The target is an addiction module toxin of the HicA family.

Target sequence: MPPRLTVREVIRLLEADGWYLVATKGSHRQYKHRVKAGRVTVAGKPSEEVAPGTLNSILKQSGLKE

Starting antibody Fv: VH: QVQLVQSGAEVKKPGSSVKVSCKASGGTDRLDIVSWVRQAPGQGLEWMGWILPGFGLKNYAQKFQGRVIITADESSNTAYMELNSLKSEDTAVYYCAKTDDEKFGSDSLPSSQAFDIWGQGTMVTVSS VL: DIVLTQTPLSLPVSLGDQASISCRSSQSFSPDEIYAFLHWYLQKPGQSPKLLIYKVSDRFSGVPDRFSGSGSGTDFTLKISRVEAEDLGVYFCSQFLSSKNRTFGAGTKLELK

Every structure and binding effect described here is computed, and none has been measured.

## Candidate 1

We begin with H:proline 110 to tyrosine and L:aspartate 32 to serine. H: and L: mark the heavy and light chains, each numbered sequentially, and target residues have no prefix. In silico, affinity is on par with the parent, our best design so far, which stays.

In CDR-H3, the tyrosine reaches Leu21, where proline only grazed Arg8, Arg12 and Glu15. In CDR-L1, serine loosens the contact with Tyr20. Gain and loss may cancel.

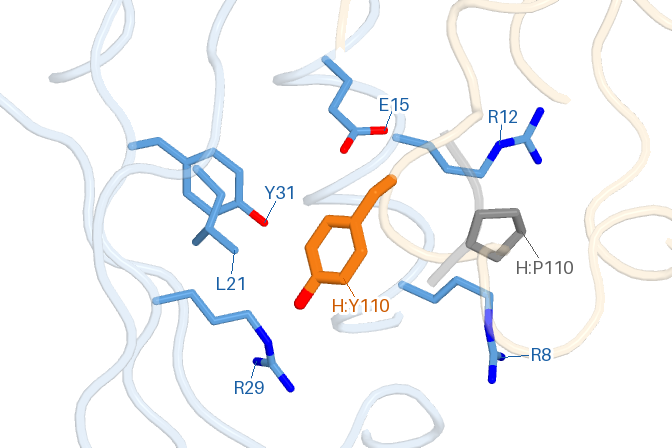
H:proline 110 to tyrosine near Arg12, Glu15 and Leu21, with the old side chain gray, the new one orange and target residues blue. Dashes in these pictures mark polar contacts in a single prediction; the text goes by what most predictions agree on, which may be fewer bonds.

## Candidate 2

For binding to the target, H:phenylalanine 55 to leucine, H:glutamine 113 to asparagine and L:glutamate 33 to glycine are together predicted to be neutral. We keep the parent.

In CDR-H2, leucine holds Pro3 and Leu5 but no longer reaches Leu55 or Leu59. Asparagine drops a hydrogen bond to the Glu15 backbone, and glycine gives up Tyr20 and a salt bridge with Arg34. New light-chain packing on Tyr20 and Val35 may compensate.

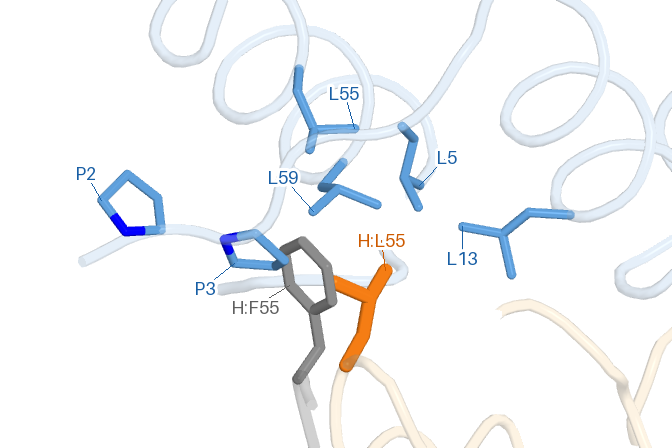
H:phenylalanine 55 to leucine among Pro3, Leu5, Leu55 and Leu59.

## Candidate 3

We score H:arginine 30 to tyrosine, L:serine 28 to tyrosine and L:phenylalanine 96 to valine, and the computed verdict is detrimental. The parent stays.

The variant yields no reliable structure, so we know only what was at stake. H:Arg30 pairs with Glu9, L:Ser28 hydrogen-bonds to Arg34 through its backbone, and L:Phe96 covers Ala16, Asp17 and Gly18. We cannot say which substitution costs most.

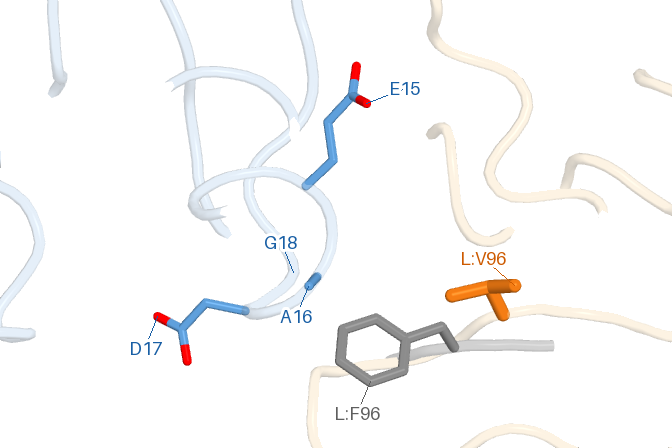
L:phenylalanine 96 to valine beside Ala16, Asp17 and Gly18.

## Candidate 4

Scoring of L:phenylalanine 96 to tyrosine with L:leucine 97 to tyrosine places predicted binding level with the parent, which we keep.

Both sit in CDR-L3. L:Tyr96 trades its packing for a hydrogen bond to the Glu15 backbone, while H:Gln113 loses its own bond there. L:Tyr97 keeps Arg34 and adds Val35. The larger side chains appear to rearrange the contacts without improving them.

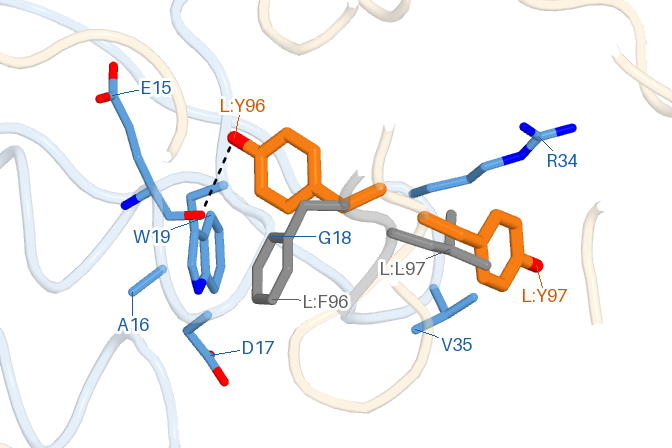
L:phenylalanine 96 to tyrosine and L:leucine 97 to tyrosine near Glu15, Asp17, Arg34 and Val35.

## Candidate 5

Next come H:leucine 31 to phenylalanine, H:leucine 57 to tyrosine and L:serine 98 to methionine. In silico, affinity matches the parent's, so nothing carries forward.

H:Phe31 finds Glu9 and Arg12, where leucine had no lasting contact. H:Tyr57 swaps Leu64 for Leu13 and Leu59, and L:Met98 reaches Val35. But H:Ser112 and H:Gln113 each lose a hydrogen bond at Glu15, perhaps offsetting the extra packing.

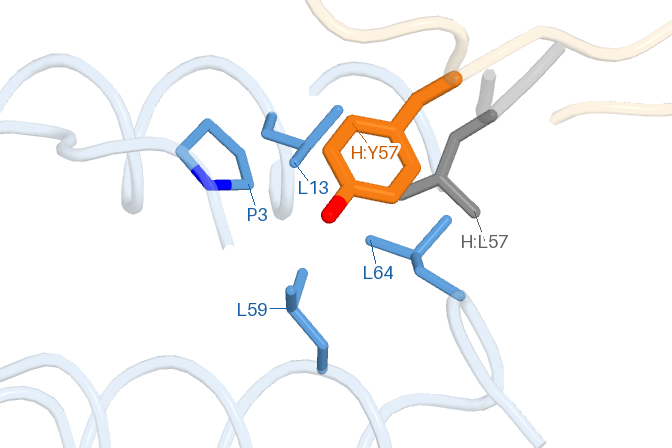
H:leucine 57 to tyrosine near Leu13, Leu59 and Leu64.

## Candidate 6

For binding to the target, H:glycine 54 to tyrosine with L:proline 31 to asparagine is predicted to be beneficial. This becomes the parent.

Glycine only brushed Pro3. Tyrosine gives CDR-H2 a ring that lies against Leu5 and Glu9, along with a hydrogen bond to the Glu9 backbone. That is a plausible source of the gain. L:Asn31 makes no lasting contact, but its neighbor L:Asp32 now pairs with Lys32, so either substitution could contribute.

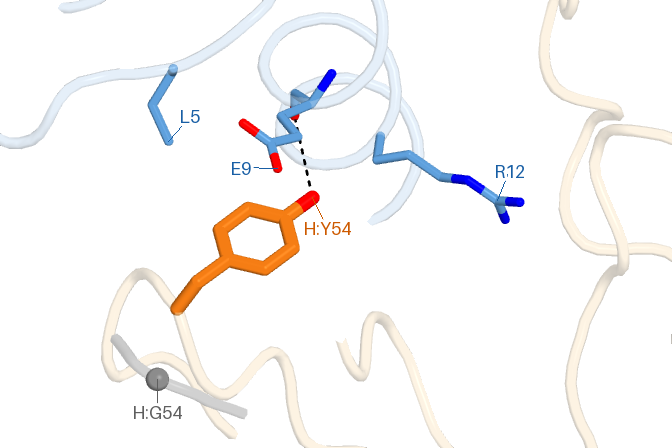
H:glycine 54 to tyrosine near Leu5, Glu9 and Arg12, with the old binder laid onto the new pose.

## Candidate 7

We score H:aspartate 32 to glutamate and L:glutamine 27 to serine, and the predicted effect is detrimental. Both are dropped.

In the parent, H:Asp32 of CDR-H1 forms a salt bridge with Arg12. Glutamate has the same charge yet loses it, suggesting that length matters here. Serine loses glutamine's hydrogen bond to Arg34, and H:Tyr54 comes away from Leu5 and Glu9.

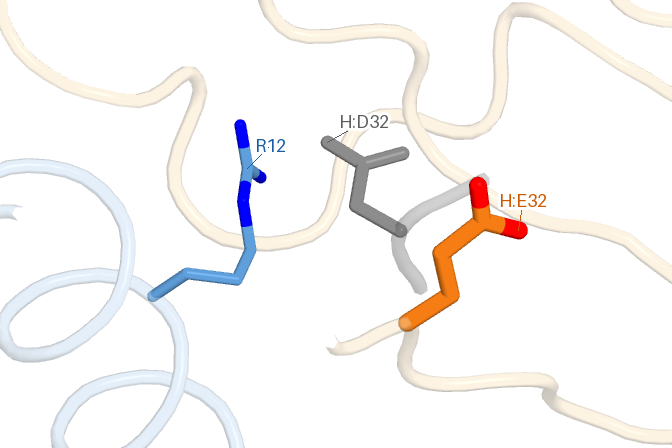
H:aspartate 32 to glutamate beside Arg12.

## Candidate 8

Scoring of H:aspartate 107 to leucine with L:aspartate 32 to glycine puts expected binding below the parent, which stays.

Neither residue at H:107 holds the target. Glycine, however, removes L:Asp32's salt bridge with Lys32 and its packing on Val22. The binder shifts, separating H:Tyr54 from Glu9 and breaking L:Glu33's bridge to Arg34. Shedding acids may be unhelpful against such a basic surface.

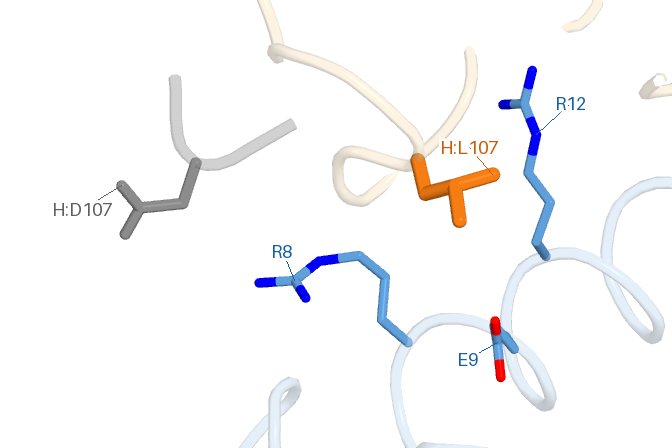
H:aspartate 107 to leucine near Arg8, Glu9 and Arg12, with the old binder laid onto the new pose.

## Candidate 9

Now take H:proline 110 to arginine, L:glutamine 27 to phenylalanine and L:aspartate 32 to glycine. In silico, affinity is about unchanged, and we keep the parent.

The Lys32 bridge disappears again, as does L:Gln27's bond to Arg34. This time, H:Arg110 lies along Arg12 and pairs with Glu15, and the shifted pose brings H:Phe104 onto Arg8, Ile11 and Pro46. So L:Asp32 seems dispensable when other contacts make up for it.

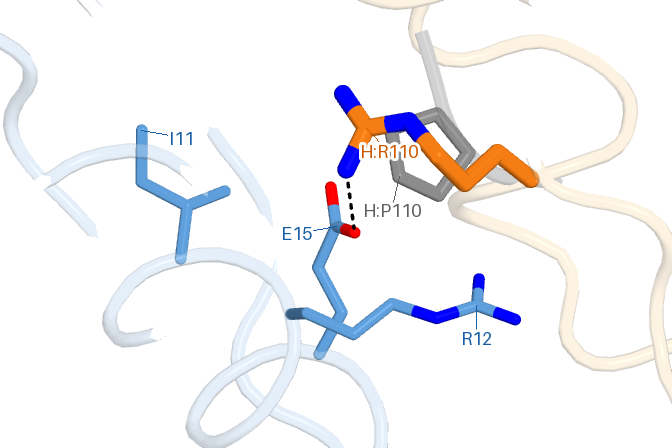
H:proline 110 to arginine near Ile11, Arg12 and Glu15, with the old binder laid onto the new pose.

## Candidate 10

For binding to the target, H:leucine 57 to isoleucine, H:glycine 105 to tyrosine and L:alanine 36 to leucine are computed to be beneficial. All three enter the parent.

H:Tyr105 rests on Arg8 and Arg12, where glycine had no lasting contact, and aromatic rings suit arginine's long stem and flat head. H:Ile57 picks up Leu64, while L:Leu36 loses alanine's contact with Tyr20. The binder also moves, so that H:Asp29 replaces H:Asp32 at Arg12 and H:Leu31 meets Glu9 and Arg12. The credit belongs to the set.

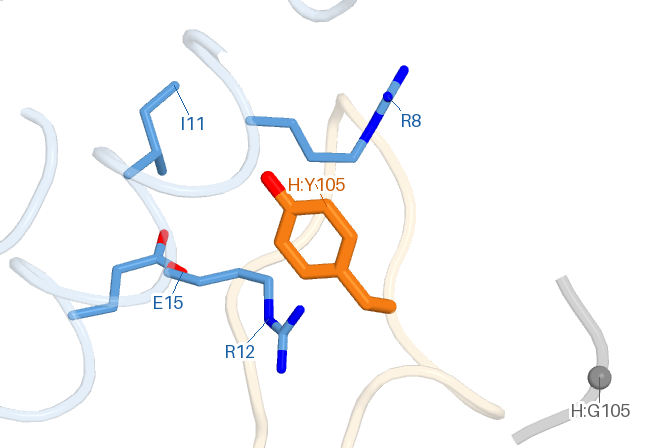
H:glycine 105 to tyrosine near Arg8 and Arg12, with the old binder laid onto the new pose.

## Candidate 11

We score H:phenylalanine 104 to leucine and L:glutamate 33 to lysine, and the computed verdict is strongly detrimental. The parent stays.

Neither original residue has a steady contact in this parent, and the lysine only skims Tyr20, Leu21 and Val22, so local contacts explain little. The binder shifts, losing H:Asp29's bridge to Arg12 and H:Tyr105's packing on Arg8. A positive charge may be unwelcome near the target's Lys32 and Arg34.

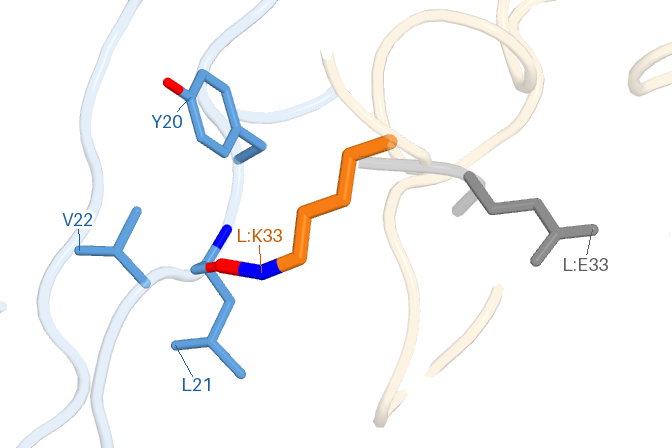
L:glutamate 33 to lysine beside Tyr20, Leu21 and Val22, with the old binder laid onto the new pose.

## Candidate 12

Scoring of H:isoleucine 57 to leucine, H:glutamine 113 to asparagine and L:serine 98 to threonine places predicted affinity below the parent. None is kept.

The restored leucine touches Leu13 as well as Leu64. Asparagine loses glutamine's packing on Ala16, and threonine loses serine's faint contacts around Asp17. As the binder moves, H:Asp32 takes Arg12 back from H:Asp29, and H:Leu31 leaves the helix. That rearrangement may outweigh the added contact.

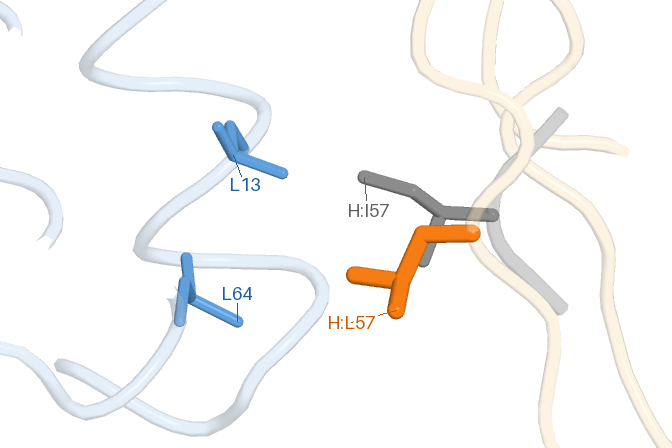
H:isoleucine 57 to leucine near Leu13 and Leu64, with the old binder laid onto the new pose.

## Candidate 13

Here we have H:serine 112 to arginine, L:serine 30 to leucine and L:glutamate 33 to lysine. In silico, affinity falls far below the parent's, and we discard all three.

The original residues make at most a glancing contact, and the variant cannot be placed reliably on the target. It does add positive charge against an arginine-rich face, and L:Lys33 has now appeared in two steep declines. Repulsion is a reasonable guess.

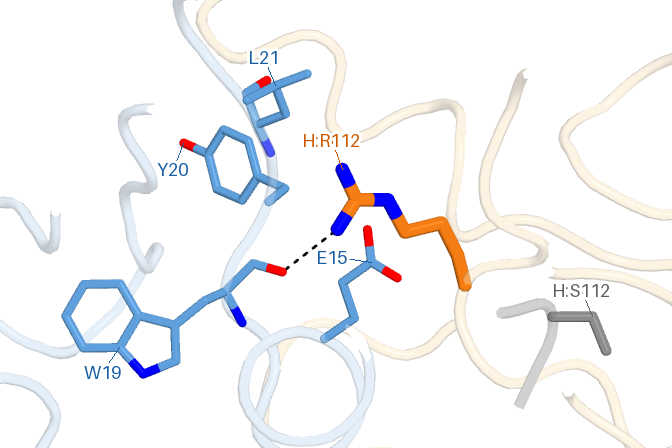
H:serine 112 to arginine near Glu15, Trp19, Tyr20 and Leu21.

## Candidate 14

For binding to the target, H:phenylalanine 55 to leucine, H:aspartate 107 to proline and H:glutamine 113 to asparagine are expected to be detrimental. The parent stays.

In this parent, H:Asp107 pairs with Arg8 and touches Pro46, and proline does neither. H:Leu55 trades Leu5 for Pro3, while H:Asn113 trades Ala16 for a bond to the Glu15 backbone. The H:Asp29 bridge also breaks. The other two substitutions were tolerated in candidate 2, which casts suspicion on proline, although the parent has since changed.

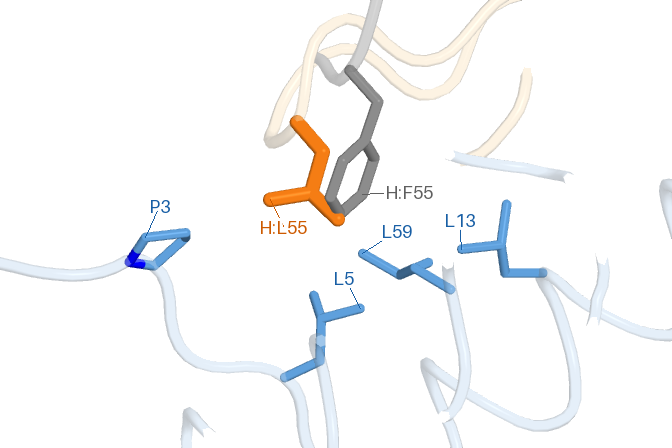
H:phenylalanine 55 to leucine near Pro3, Leu5 and Leu13.

## Candidate 15

We score H:serine 112 to arginine with H:glutamine 113 to asparagine, and the predicted effect is strongly detrimental. Neither carries forward.

Where serine had no lasting contact, arginine forms a salt bridge with Glu15, but it also presses against the like-charged Arg12. Asparagine again loses Ala16, and the binder shifts, pulling H:Asp29 and H:Leu31 off Arg12. Both candidates with H:Arg112 fare very poorly, suggesting that its salt bridge cannot pay for the repulsion.

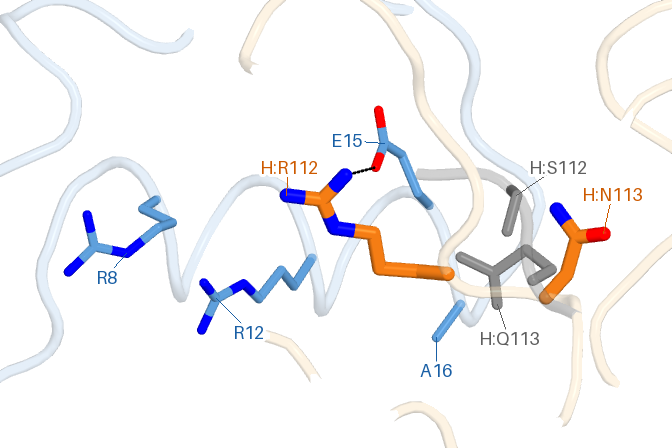
H:serine 112 to arginine and H:glutamine 113 to asparagine near Arg12, Glu15 and Ala16, with the old binder laid onto the new pose.

## Candidate 16

Scoring of H:aspartate 29 to asparagine with H:tryptophan 50 to histidine places predicted binding above the parent. We adopt both.

The local contacts do not explain this. Asparagine gives up the Arg12 bridge, and histidine only grazes Ala16, replacing a tryptophan that had no steady contact. But the binder resettles. H:Arg30 releases Glu9, while H:Tyr54 packs on Pro2 and Glu9 and hydrogen-bonds to the latter. The gain may come from this new seating.

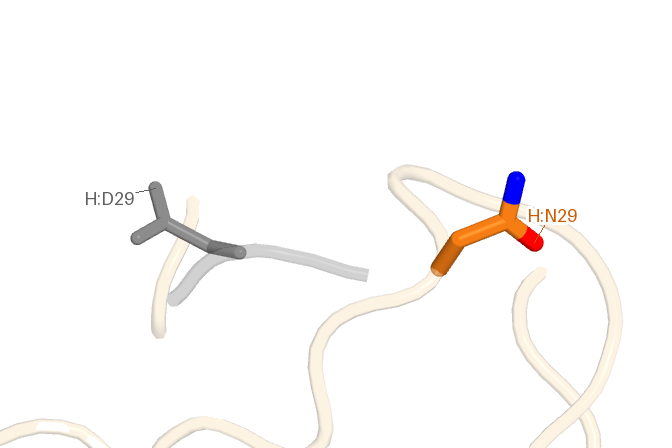
H:aspartate 29 to asparagine, with the old binder laid onto the new pose and no target residue close enough to draw.

## Candidate 17

Consider H:isoleucine 33 to leucine, H:tyrosine 54 to phenylalanine and H:phenylalanine 104 to leucine. In silico, affinity declines sharply relative to the parent, which stays.

Position H:33 remains marginal. Without the hydroxyl, H:Phe54 keeps Pro2 but loses Glu9, and H:Leu104 loses the ring's contact with Arg12. The pose shifts, and H:Phe55 gives up its backbone bond with Met1. The hydroxyl may be an anchor, but H:Leu104 also featured in candidate 11's steep decline.

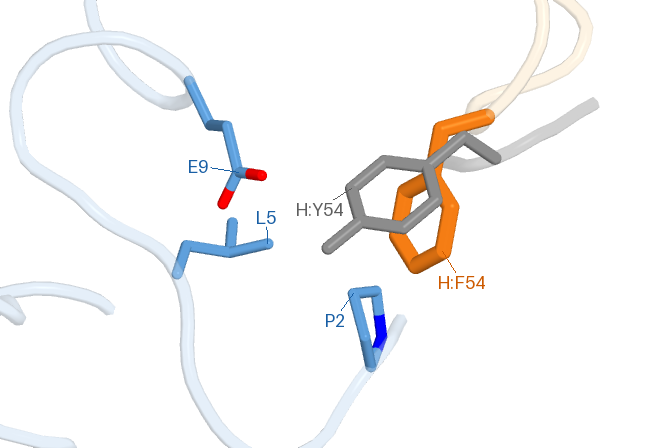
H:tyrosine 54 to phenylalanine near Pro2, Leu5 and Glu9.

## Candidate 18

For binding to the target, H:proline 110 to tyrosine, L:serine 30 to leucine and L:isoleucine 34 to glycine are predicted to be beneficial. This becomes the parent.

Proline only brushed Glu15, whereas tyrosine packs on Arg12 and Glu15 and hydrogen-bonds to the Arg12 backbone. L:Leu30, unlike the serine, covers Val35 and Ala37 and bonds backbone to backbone with Arg34. L:Gly34, like the isoleucine, makes little contact, but may let CDR-L1 reshape: L:Asn31 gains a bond to the His33 backbone as L:Glu33 leaves Arg34. H:Tyr110 and L:Leu30 both appeared earlier without a gain, so context seems to matter.

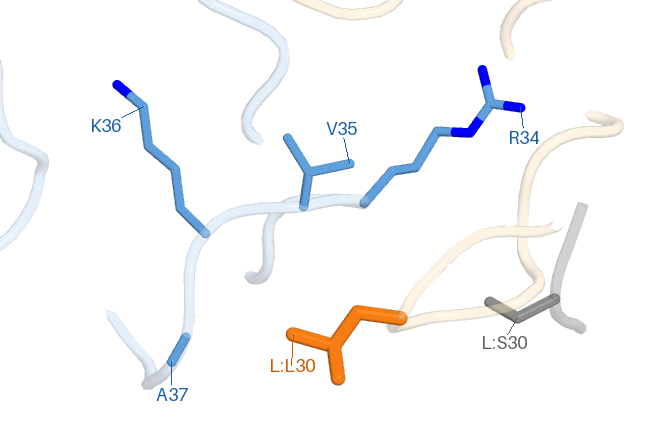
L:serine 30 to leucine beside Arg34, Val35 and Ala37, with the old binder laid onto the new pose.

## What the predictions favor

Candidate 18 is the best design overall, combining the substitutions of candidates 6, 10, 16 and 18. Its modelled interface is confident, and its predicted binding is far better than at the start.

Final design: VH: QVQLVQSGAEVKKPGSSVKVSCKASGGTNRLDIVSWVRQAPGQGLEWMGHILPYFGIKNYAQKFQGRVIITADESSNTAYMELNSLKSEDTAVYYCAKTDDEKFYSDSLYSSQAFDIWGQGTMVTVSS VL: DIVLTQTPLSLPVSLGDQASISCRSSQSFLNDEGYLFLHWYLQKPGQSPKLLIYKVSDRFSGVPDRFSGSGSGTDFTLKISRVEAEDLGVYFCSQFLSSKNRTFGAGTKLELK

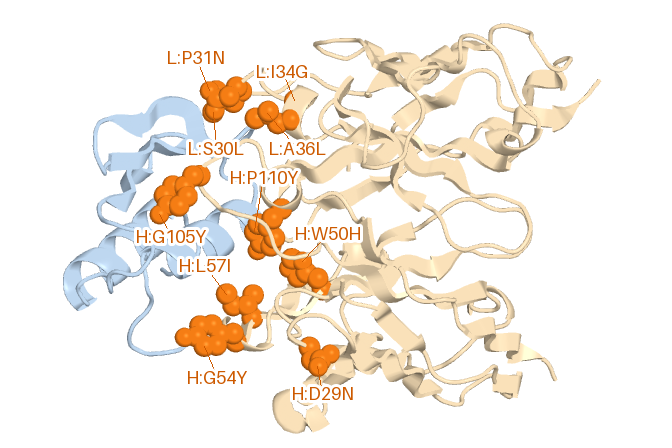
The whole final complex, with the target pale blue, the binder pale orange and side chains that differ from the start as orange spheres.

On the target's helix, the predictions favor acids and aromatic rings around Arg12. H:Asp32 and H:Asp101 pair with its charge, while H:Phe104 and H:Tyr110 pack against it, and H:Gln113 covers Glu15 and Ala16. Toward the N-terminus, they favor a ring with a hydroxyl at H:54 to engage Glu9, beside the hydrophobic H:Phe55 on Met1, Leu5 and Leu13.

From the light chain, they favor hydrophobic cover with well-placed hydrogen bonds. L:Phe29, L:Leu30 and L:Leu97 pack along the loop from Arg34 to Ala37, with L:Leu30 and L:Asn31 bonding to its backbone. L:Glu33, L:Leu36 and L:Phe37 meet Tyr20, while L:Phe96 and L:Ser99 hold Asp17.

The predictions argue against positive charge at H:112 or L:33, smaller side chains at H:104 or H:113, a longer acid at H:32, and losing the hydroxyl at H:54. Each of these was tried alongside other substitutions, so each warning is an inference. Throughout, added contacts alone do not ensure better predicted binding, and what appears to count is how the whole binder settles around them.